# Minibinder mutations against a Bacteroides DUF5004 protein

The target was a DUF5004 domain-containing protein from an unclassified Bacteroides, possibly a single domain of it. All structures and binding outcomes here came from computation, and none was measured.

Target sequence: MKTIKYISLLLIAILGLSSCQDDDYEVGTPFNKVEGVMGDWSVKSVLLMNEAGEQMDITSYFDFATFKINFKDDNTFEVTGNAPDFIGMATGTWSLDDAEAPMTVLLKNGDAKSQFGLVAPPRKGTNLKIKYVRMVGDEAIATYIYELSQN

Starting design: MKKDKDEKEKKKFVKLYRKYLKEFEELIKNISKEDKEKAEKLMPVALRYFWALEQLSDKDDDEELDKLLEEFLNLIFRFKKKMKQ

Predicted starting complex, target first:
Amino acid sequence: MKTIKYISLLLIAILGLSSCQDDDYEVGTPFNKVEGVMGDWSVKSVLLMNEAGEQMDITSYFDFATFKINFKDDNTFEVTGNAPDFIGMATGTWSLDDAEAPMTVLLKNGDAKSQFGLVAPPRKGTNLKIKYVRMVGDEAIATYIYELSQN
Amino acid sequence: MKKDKDEKEKKKFVKLYRKYLKEFEELIKNISKEDKEKAEKLMPVALRYFWALEQLSDKDDDEELDKLLEEFLNLIFRFKKKMKQ
């Protein structure tokens, strides 16, 4: 085989790589997880899940509508209404356990600390799903899933 | 003395909630299929007992409270299944 043919194929491959980099990035656009948490949230629904994975929508049984939480871009937060006990404070600072692959939101006010889980990577323009896992010993007996929507 | 007072109050609470658990189990067992409206009214009551117990058990690392919490949770889901038929 002639060397010229291989050079031509190599040039096509290089151009192909450049085209892939310039392709529609909107589908694969990286998203900022911090921006997915920021906002003024209220409760859309609350699910109670047992160890077997069975779920019960408990939204209508309690007054969750009074709970609101605002995560601000200066890393402060404010809570109003009847917040769940796992939040643990009305104001303070918030952060993520990992900026790129967050699984946990960390809350702090002086010596007060609390945390809760993220069900999925937070994304701007989508509802925020958080979870609280009730442990008895080493056993997770219940999980509360809060779906929050922007006000 | 303080320790003894706290233990007495905890024992009273556990005894009361075991009574509630037993009474609720009896009510669910005796609910007929024609009594679905009554059954739906009982679910909020059972959830309120569970929620109160969850709040207390989360703050007090007590084996008896933890066991009671699990029993109420299981009862709630058994009741949900029965209402679903």

The 85-residue binder met the target with its second and third helices. On helix 2, Met43, Pro44, Leu47 and Trp51 covered a hydrophobic patch including target Met56, Ile58, Tyr61 and Phe62, while binder Glu54 paired with target Arg134. On helix 3, Leu73 and Phe77 lay against target Leu48, and Leu69 and Glu70 against target Ile141.

Each round mutated the incumbent, the best design so far. Mutation labels always refer to the binder.

## Round 1: L47S, E54F, L69K

With L47S, E54F and L69K in place, predicted binding was much weaker than for the starting design. No reliable pose emerged. Serine removed most of a side chain that had covered target Met56, Ile58, Tyr61 and Phe62. Phenylalanine could not form a salt bridge to target Arg134, and lysine brought positive charge near that arginine. Any of these could have contributed.

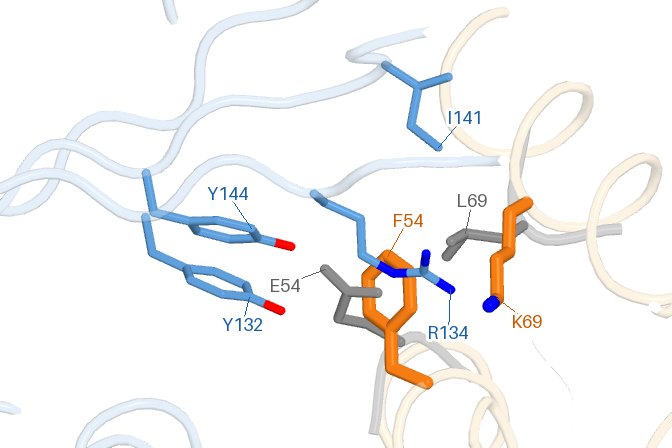
E54F and L69K laid onto the earlier pose near target Arg134, Ile141 and Tyr144, with old side chains gray, new ones orange and target residues blue. These views use one predicted model apiece and draw its polar contacts as dashes; the description keeps to bonds found in a majority of the models.

## Round 2: M43S, E54Q, K80E

When it came to M43S, E54Q and K80E, modelled binding got worse. Binder Ser43 kept target Tyr61 but lost Met56. Binder Gln54 hydrogen-bonded to target Arg134 and Tyr144 without the salt bridge, and binder Glu80 traded a bond to the backbone of target Gln55 for one to Tyr61. The new hydrogen bonds apparently did not make up for the losses.

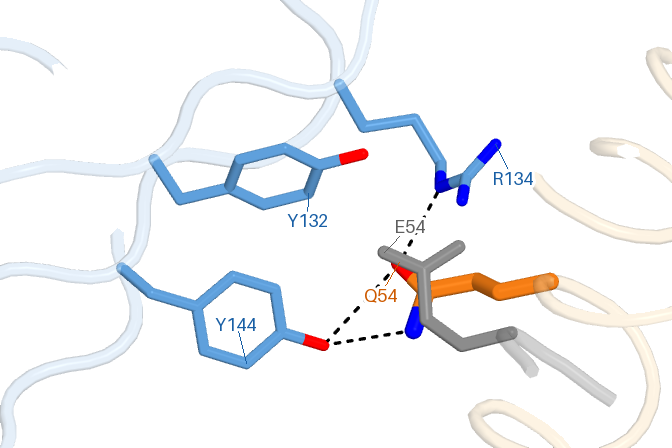
E54Q beside target Tyr132, Arg134 and Tyr144.

## Round 3: L47T, Q55M, L73D

In simulations of the complex, the L47T, Q55M, L73D variant bound far less favorably than the incumbent. Its placement was uncertain. Binder Gln55 had only grazed target Asp85, so the likelier causes were a small polar threonine in the hydrophobic patch and an aspartate, costly to bury, facing target Leu48.

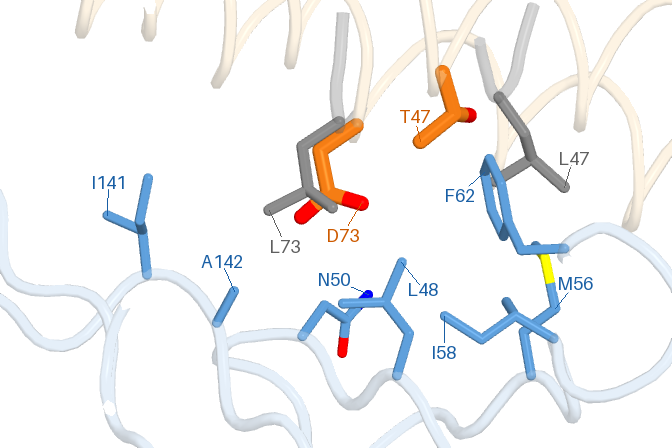
L73D and L47T laid onto the earlier pose near target Leu48, Met56, Ile58 and Phe62.

## Round 4: Q55V, L69F, F77Q

This round examined Q55V, L69F and F77Q. Predicted binding was greatly diminished, and no dependable pose was found. Binder Phe77 had spanned target Leu48 to Asn50 and Glu54 to Met56, a broad surface that polar glutamine probably covered poorly. A bulky ring replacing binder Leu69 near target Ile141 may also have mattered.

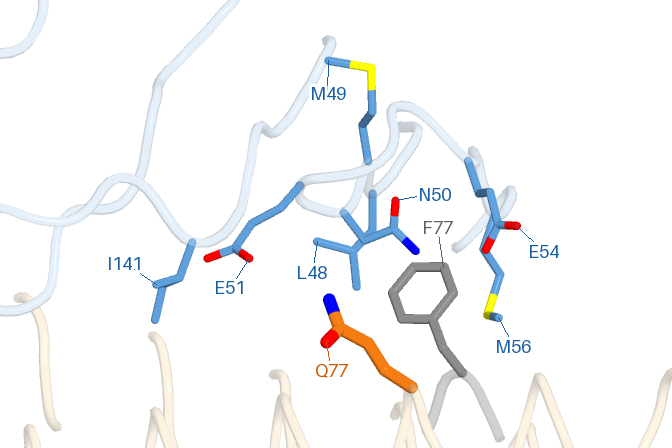
F77Q near target Leu48, Met49, Asn50 and Met56.

## Round 5: E63P, D66E, E70K

With E63P, D66E and E70K in place, predicted binding was stronger, and this variant became the incumbent. Binder Glu70 had sat near the like charge of target Glu139. Lysine formed a salt bridge there and still lay against target Ile141, the most plausible source of the gain. Binder Glu66 kept target Val136 but gave up the bridge to Arg134 and approached Glu139. Binder Pro63 made no lasting contact.

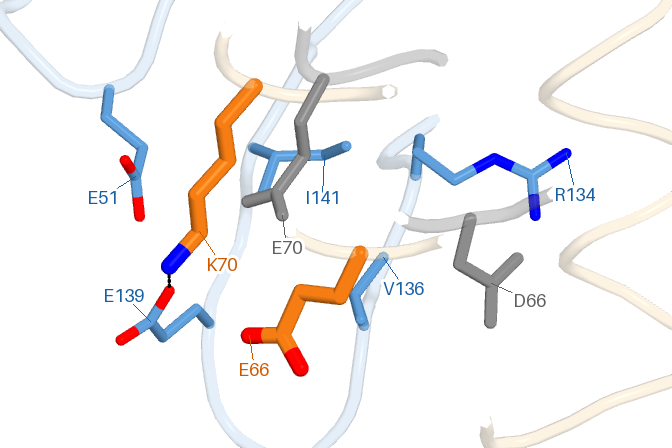
E70K and D66E near target Arg134, Val136, Glu139 and Ile141.

## Round 6: R48Y, K70A, L73Y

For R48Y, K70A and L73Y, modelled binding got much worse. The binder could not be placed reliably. Alanine removed the charge paired with target Glu139, and tyrosine may have been too large or polar for binder Leu73's site against target Leu48, Asn50 and Ala142. The effect of replacing binder Arg48, beside target Phe62, could not be separated.

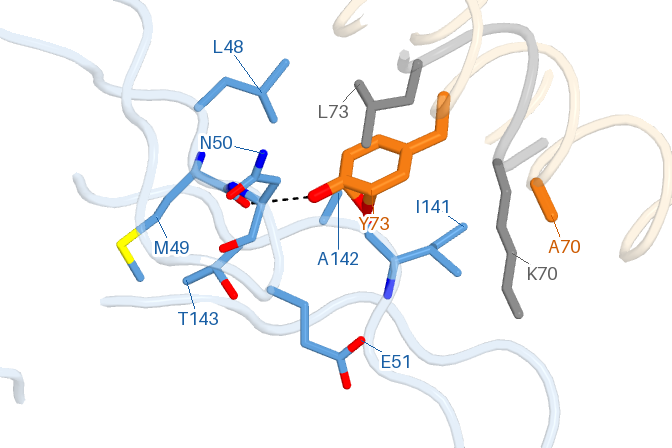
L73Y and K70A near target Leu48, Asn50, Ile141 and Ala142.

## Round 7: L47A, E54V, I76D

In simulation, the L47A, E54V, I76D variant bound far less favorably than the incumbent, with no trustworthy pose. Alanine probably left target Ile58, Tyr61 and Phe62 poorly covered. Valine could not pair with target Arg134, and aspartate put a charge where isoleucine had touched target Met56.

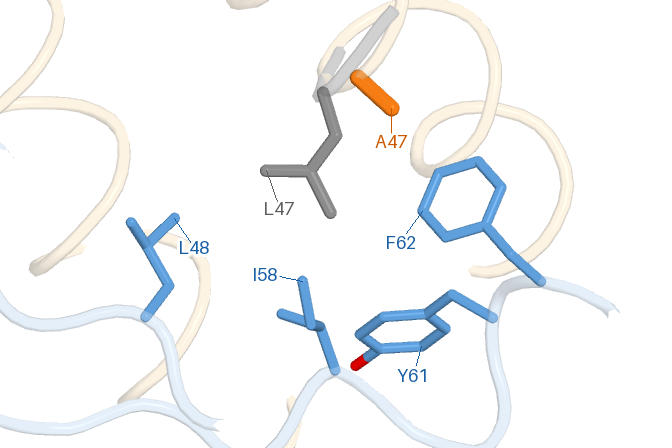
L47A laid onto the earlier pose near target Leu48, Ile58, Tyr61 and Phe62.

## Round 8: L47F, E54L, K81R

L47F, E54L and K81R were examined next, and predicted binding was sharply diminished. Binder Phe47 reached target Leu48 but lost Phe62, and binder Trp51 stopped packing against target Tyr144, suggesting that hydrophobic bulk alone could not reproduce leucine's fit. Binder Leu54 touched target Arg134 and Tyr144 without polar bonds, while binder Arg81 preserved the bridge to target Glu54.

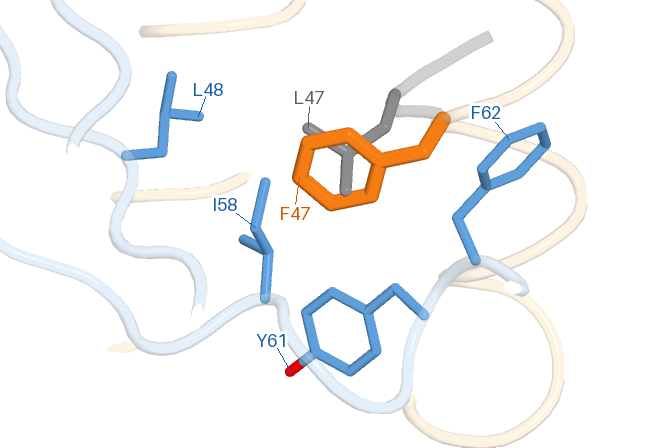
L47F among target Leu48, Ile58, Tyr61 and Phe62.

## Round 9: E40V, R48L, F50M

With E40V, R48L and F50M in place, predicted binding was much weaker. Binder Val40 lost target Tyr61, binder Leu48 only brushed target Phe62, and binder Met50 skimmed target Leu48 and Tyr144 where phenylalanine had rested on Ala142. Binder Trp51 also lost its hydrogen bond to target Tyr144. Helix 2 seemed to sit more loosely.

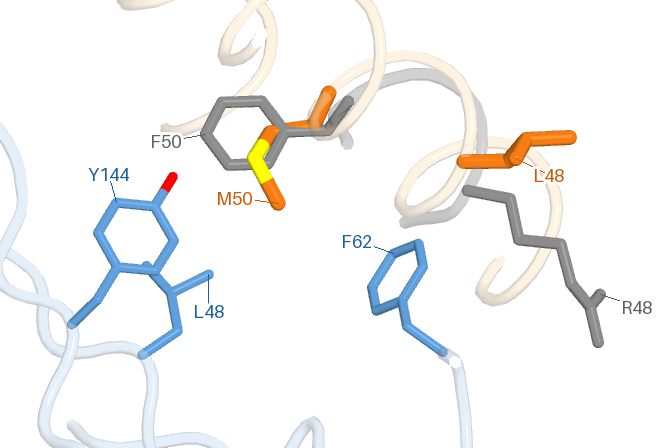
F50M and R48L near target Leu48, Phe62 and Tyr144, with the old binder laid onto the new pose.

## Round 10: D58P, L69I, L73F

When it came to D58P, L69I and L73F, modelled binding got worse. Proline removed binder Asp58's salt bridge to target Arg134 and may have strained the helix. Binder Ile69 shifted from target Ile141 to Val136. Binder Phe73 added target Ile141 to leucine's contacts, but the wider coverage brought no net benefit.

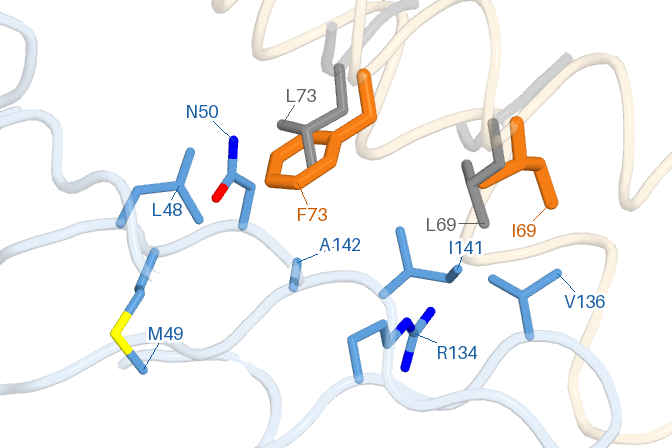
L73F and L69I near target Leu48, Val136, Ile141 and Ala142.

## Round 11: E66D, L73H, F77S

The simulated E66D, L73H, F77S variant bound far less favorably, and its pose was unresolved. E66D restored the starting residue near target Val136. The other mutations made both side chains over target Leu48 polar, and serine was much too small to replace phenylalanine, which probably explained more of the loss.

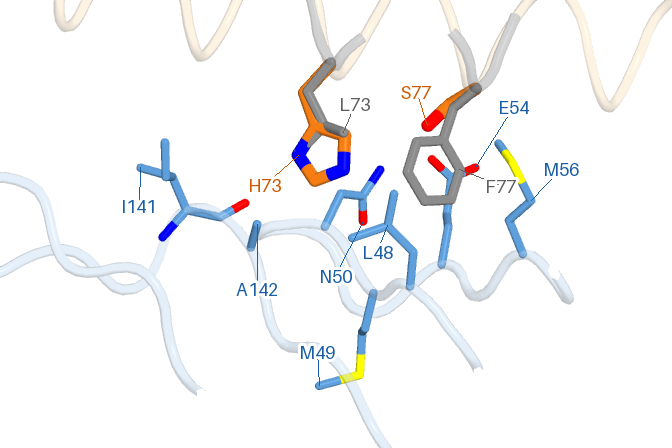
F77S and L73H laid onto the earlier pose near target Leu48, Asn50, Met56 and Ala142.

## Round 12: F50I, L69I, L73Q

Here F50I, L69I and L73Q were examined. Predicted binding was diminished. Binder Gln73 hydrogen-bonded to the backbone of target Ile141 but abandoned Leu48, Asn50 and Ala142. Binder Ile50 also lost target Ala142, while binder Ile69 stayed on target Ile141. The polar bond looked like a poor trade for that packing.

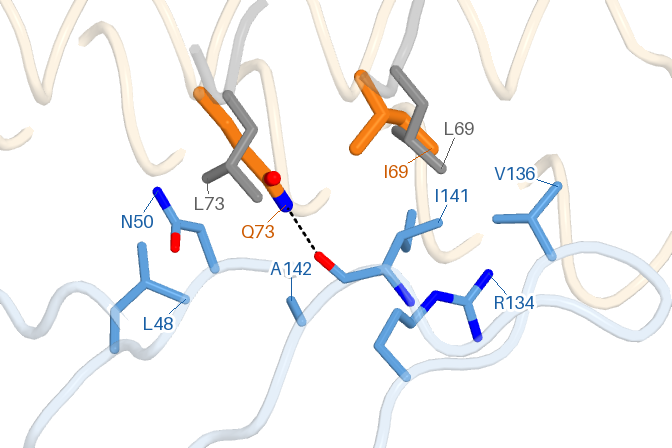
L73Q and L69I near target Leu48, Asn50, Ile141 and Ala142.

## Round 13: L69V, K80H, K81R

With L69V, K80H and K81R in place, predicted binding was stronger, and the variant took over as incumbent. Binder Val69 kept target Ile141, and binder His80 kept target Met56 but lost a hydrogen bond to Tyr61. Binder Arg81 both bridged to and packed against target Glu54, which may have helped. Binder Leu73 lost target Leu48 and Asn50, however, so the contacts explained the gain only partly.

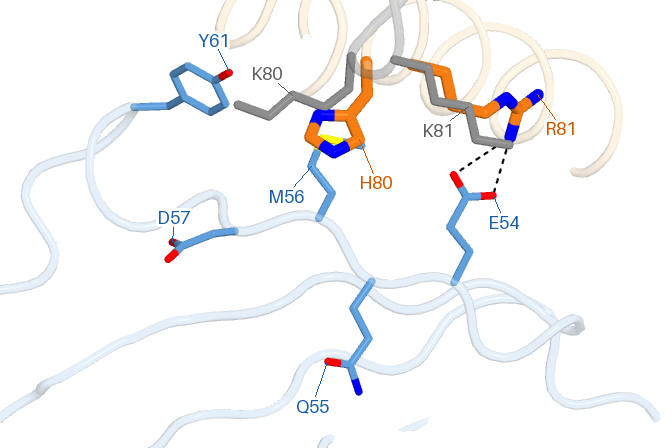
K80H and K81R near target Glu54, Gln55, Met56 and Tyr61.

## Round 14: K5H, R48H, F50G

For K5H, R48H and F50G, modelled binding got much worse. Binder His5 lay away from the interface, and binder His48 still touched target Phe62. Binder Phe50 had only skimmed target Tyr144, so direct contacts explained little. Glycine may have destabilized helix 2 or removed support for neighbouring side chains.

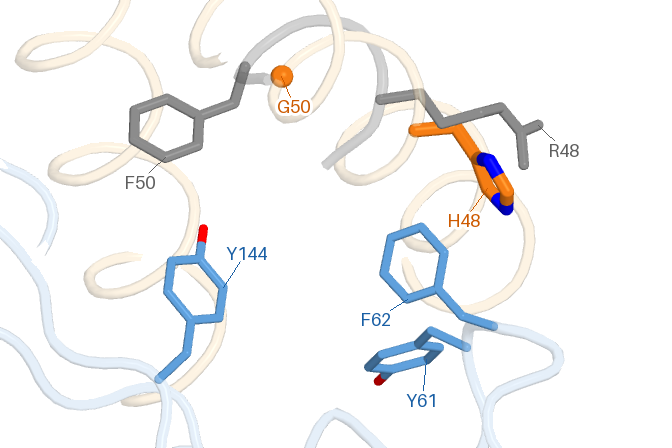
R48H and F50G near target Tyr61, Phe62 and Tyr144.

## Round 15: P44L, D58N, L73W

In simulation, the P44L, D58N, L73W variant bound far less favorably than the incumbent. Binder Trp73 spread across target Leu48 to Asn50, Ile141 and Ala142. However, binder Leu44 lost target Phe62, binder Asn58 replaced the salt bridge to target Arg134 with a hydrogen bond, and binder Trp51 lost its bond to target Tyr144. The larger ring may have disturbed the fit elsewhere.

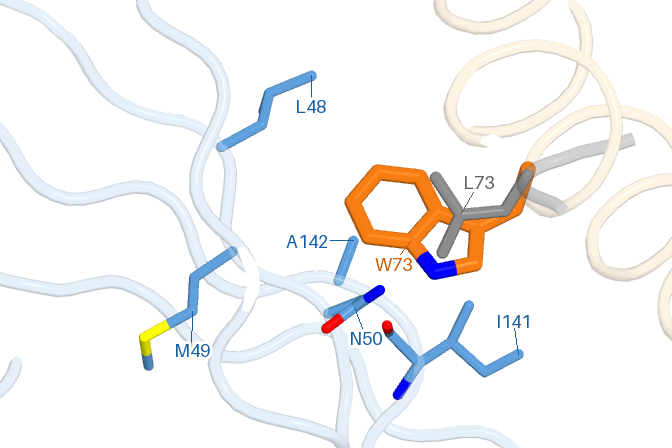
L73W against target Leu48, Met49, Asn50, Ile141 and Ala142.

## Round 16: D60Y, R78A, F79L

This round examined D60Y, R78A and F79L. Predicted binding was enhanced, and all three were carried forward. None of these positions held a steady target contact before or after, so the effect was presumably indirect. Binder Trp51, Glu54 and Leu73 gained packing with target Phe64, Tyr144 and Leu48, respectively, while some contacts with target Phe62 and Ile141 disappeared.

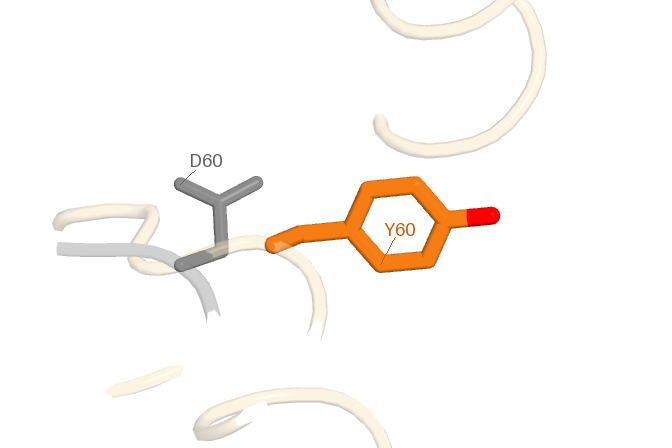
D60Y, with the old binder laid onto the new pose and no target residue close enough to draw.

## Round 17: P44F, R48H, E54A

With P44F, R48H and E54A in place, predicted binding was about the same, and the incumbent stayed. Alanine gave up the salt bridge to target Arg134 and the hydrogen bond to Tyr144. Binder Phe44 remained on target Tyr61, while binder His48 bonded to that residue's backbone and packed against target Phe62. These and new hydrogen bonds from binder Glu40 and Gln55 may have compensated, so binder Glu54 did not appear indispensable.

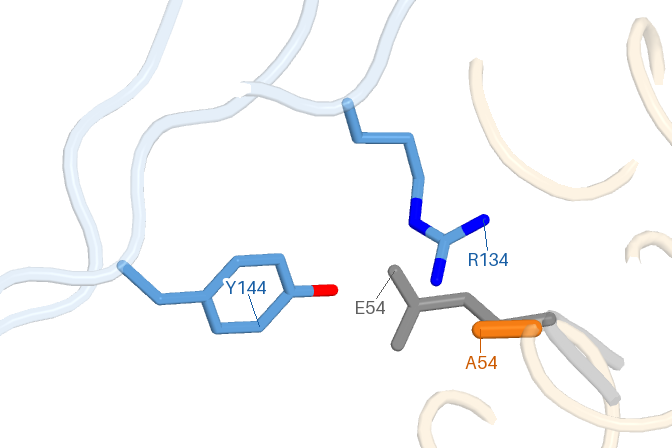
E54A near target Arg134 and Tyr144.

## Round 18: E54A, S57V, F77W

When it came to E54A, S57V and F77W, modelled binding got worse. Binder Ala54 again lacked glutamate's polar bonds, and binder Val57 just reached target Val136. Binder Trp77 touched the same target residues as phenylalanine, but neighbouring Leu73 moved from target Leu48 and Ala142 to Ile141, possibly crowded by the larger ring.

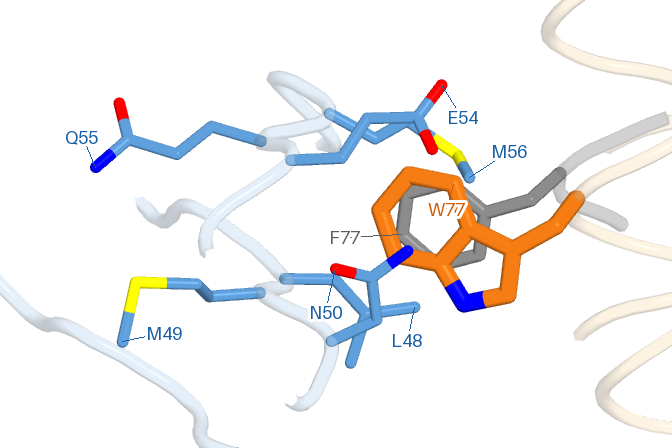
F77W against target Leu48 to Asn50 and Glu54 to Met56.

## The final design

The round 16 variant was the best overall, with a confidently modelled interface and far better predicted binding than the start. It carried D60Y, E63P, D66E, L69V, E70K, R78A, F79L, K80H and K81R.

Final sequence: MKKDKDEKEKKKFVKLYRKYLKEFEELIKNISKEDKEKAEKLMPVALRYFWALEQLSDKYDDPELEKLVKEFLNLIFALHRKMKQ

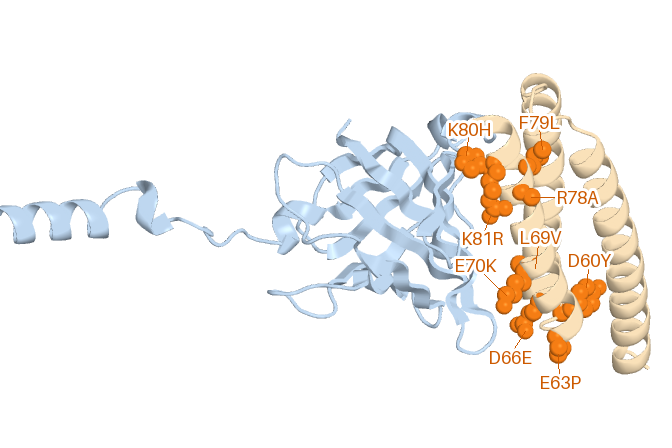
The final complex, with the target pale blue, the binder pale orange and side chains that differ from the start as orange spheres.

## What this target wants

Mutations always came in threes, so preferences at single positions remained inferences. The predictions favored a closely fitted hydrophobic centre. Binder Met43, Leu47 and Trp51 covered the patch formed by target Met56, Ile58, Tyr61, Phe62 and Phe64. Binder Leu73, Ile76 and Phe77 covered target Leu48, Met56 and Ala142. Every variant replacing binder Leu47, Phe50, Leu73 or Phe77 fared worse, although Phe50 made little direct contact.

Around that centre, the predictions favored complementary charges: binder Lys70 opposite target Glu139, binder Arg81 opposite target Glu54, and acidic binder residues at 54 and 58 opposite target Arg134. The acid at 54 seemed replaceable when other contacts formed.

They argued against small or polar residues in the hydrophobic centre, larger rings at binder positions 47, 73 and 77 even when these touched more of the target, and an acid at binder position 70 facing target Glu139.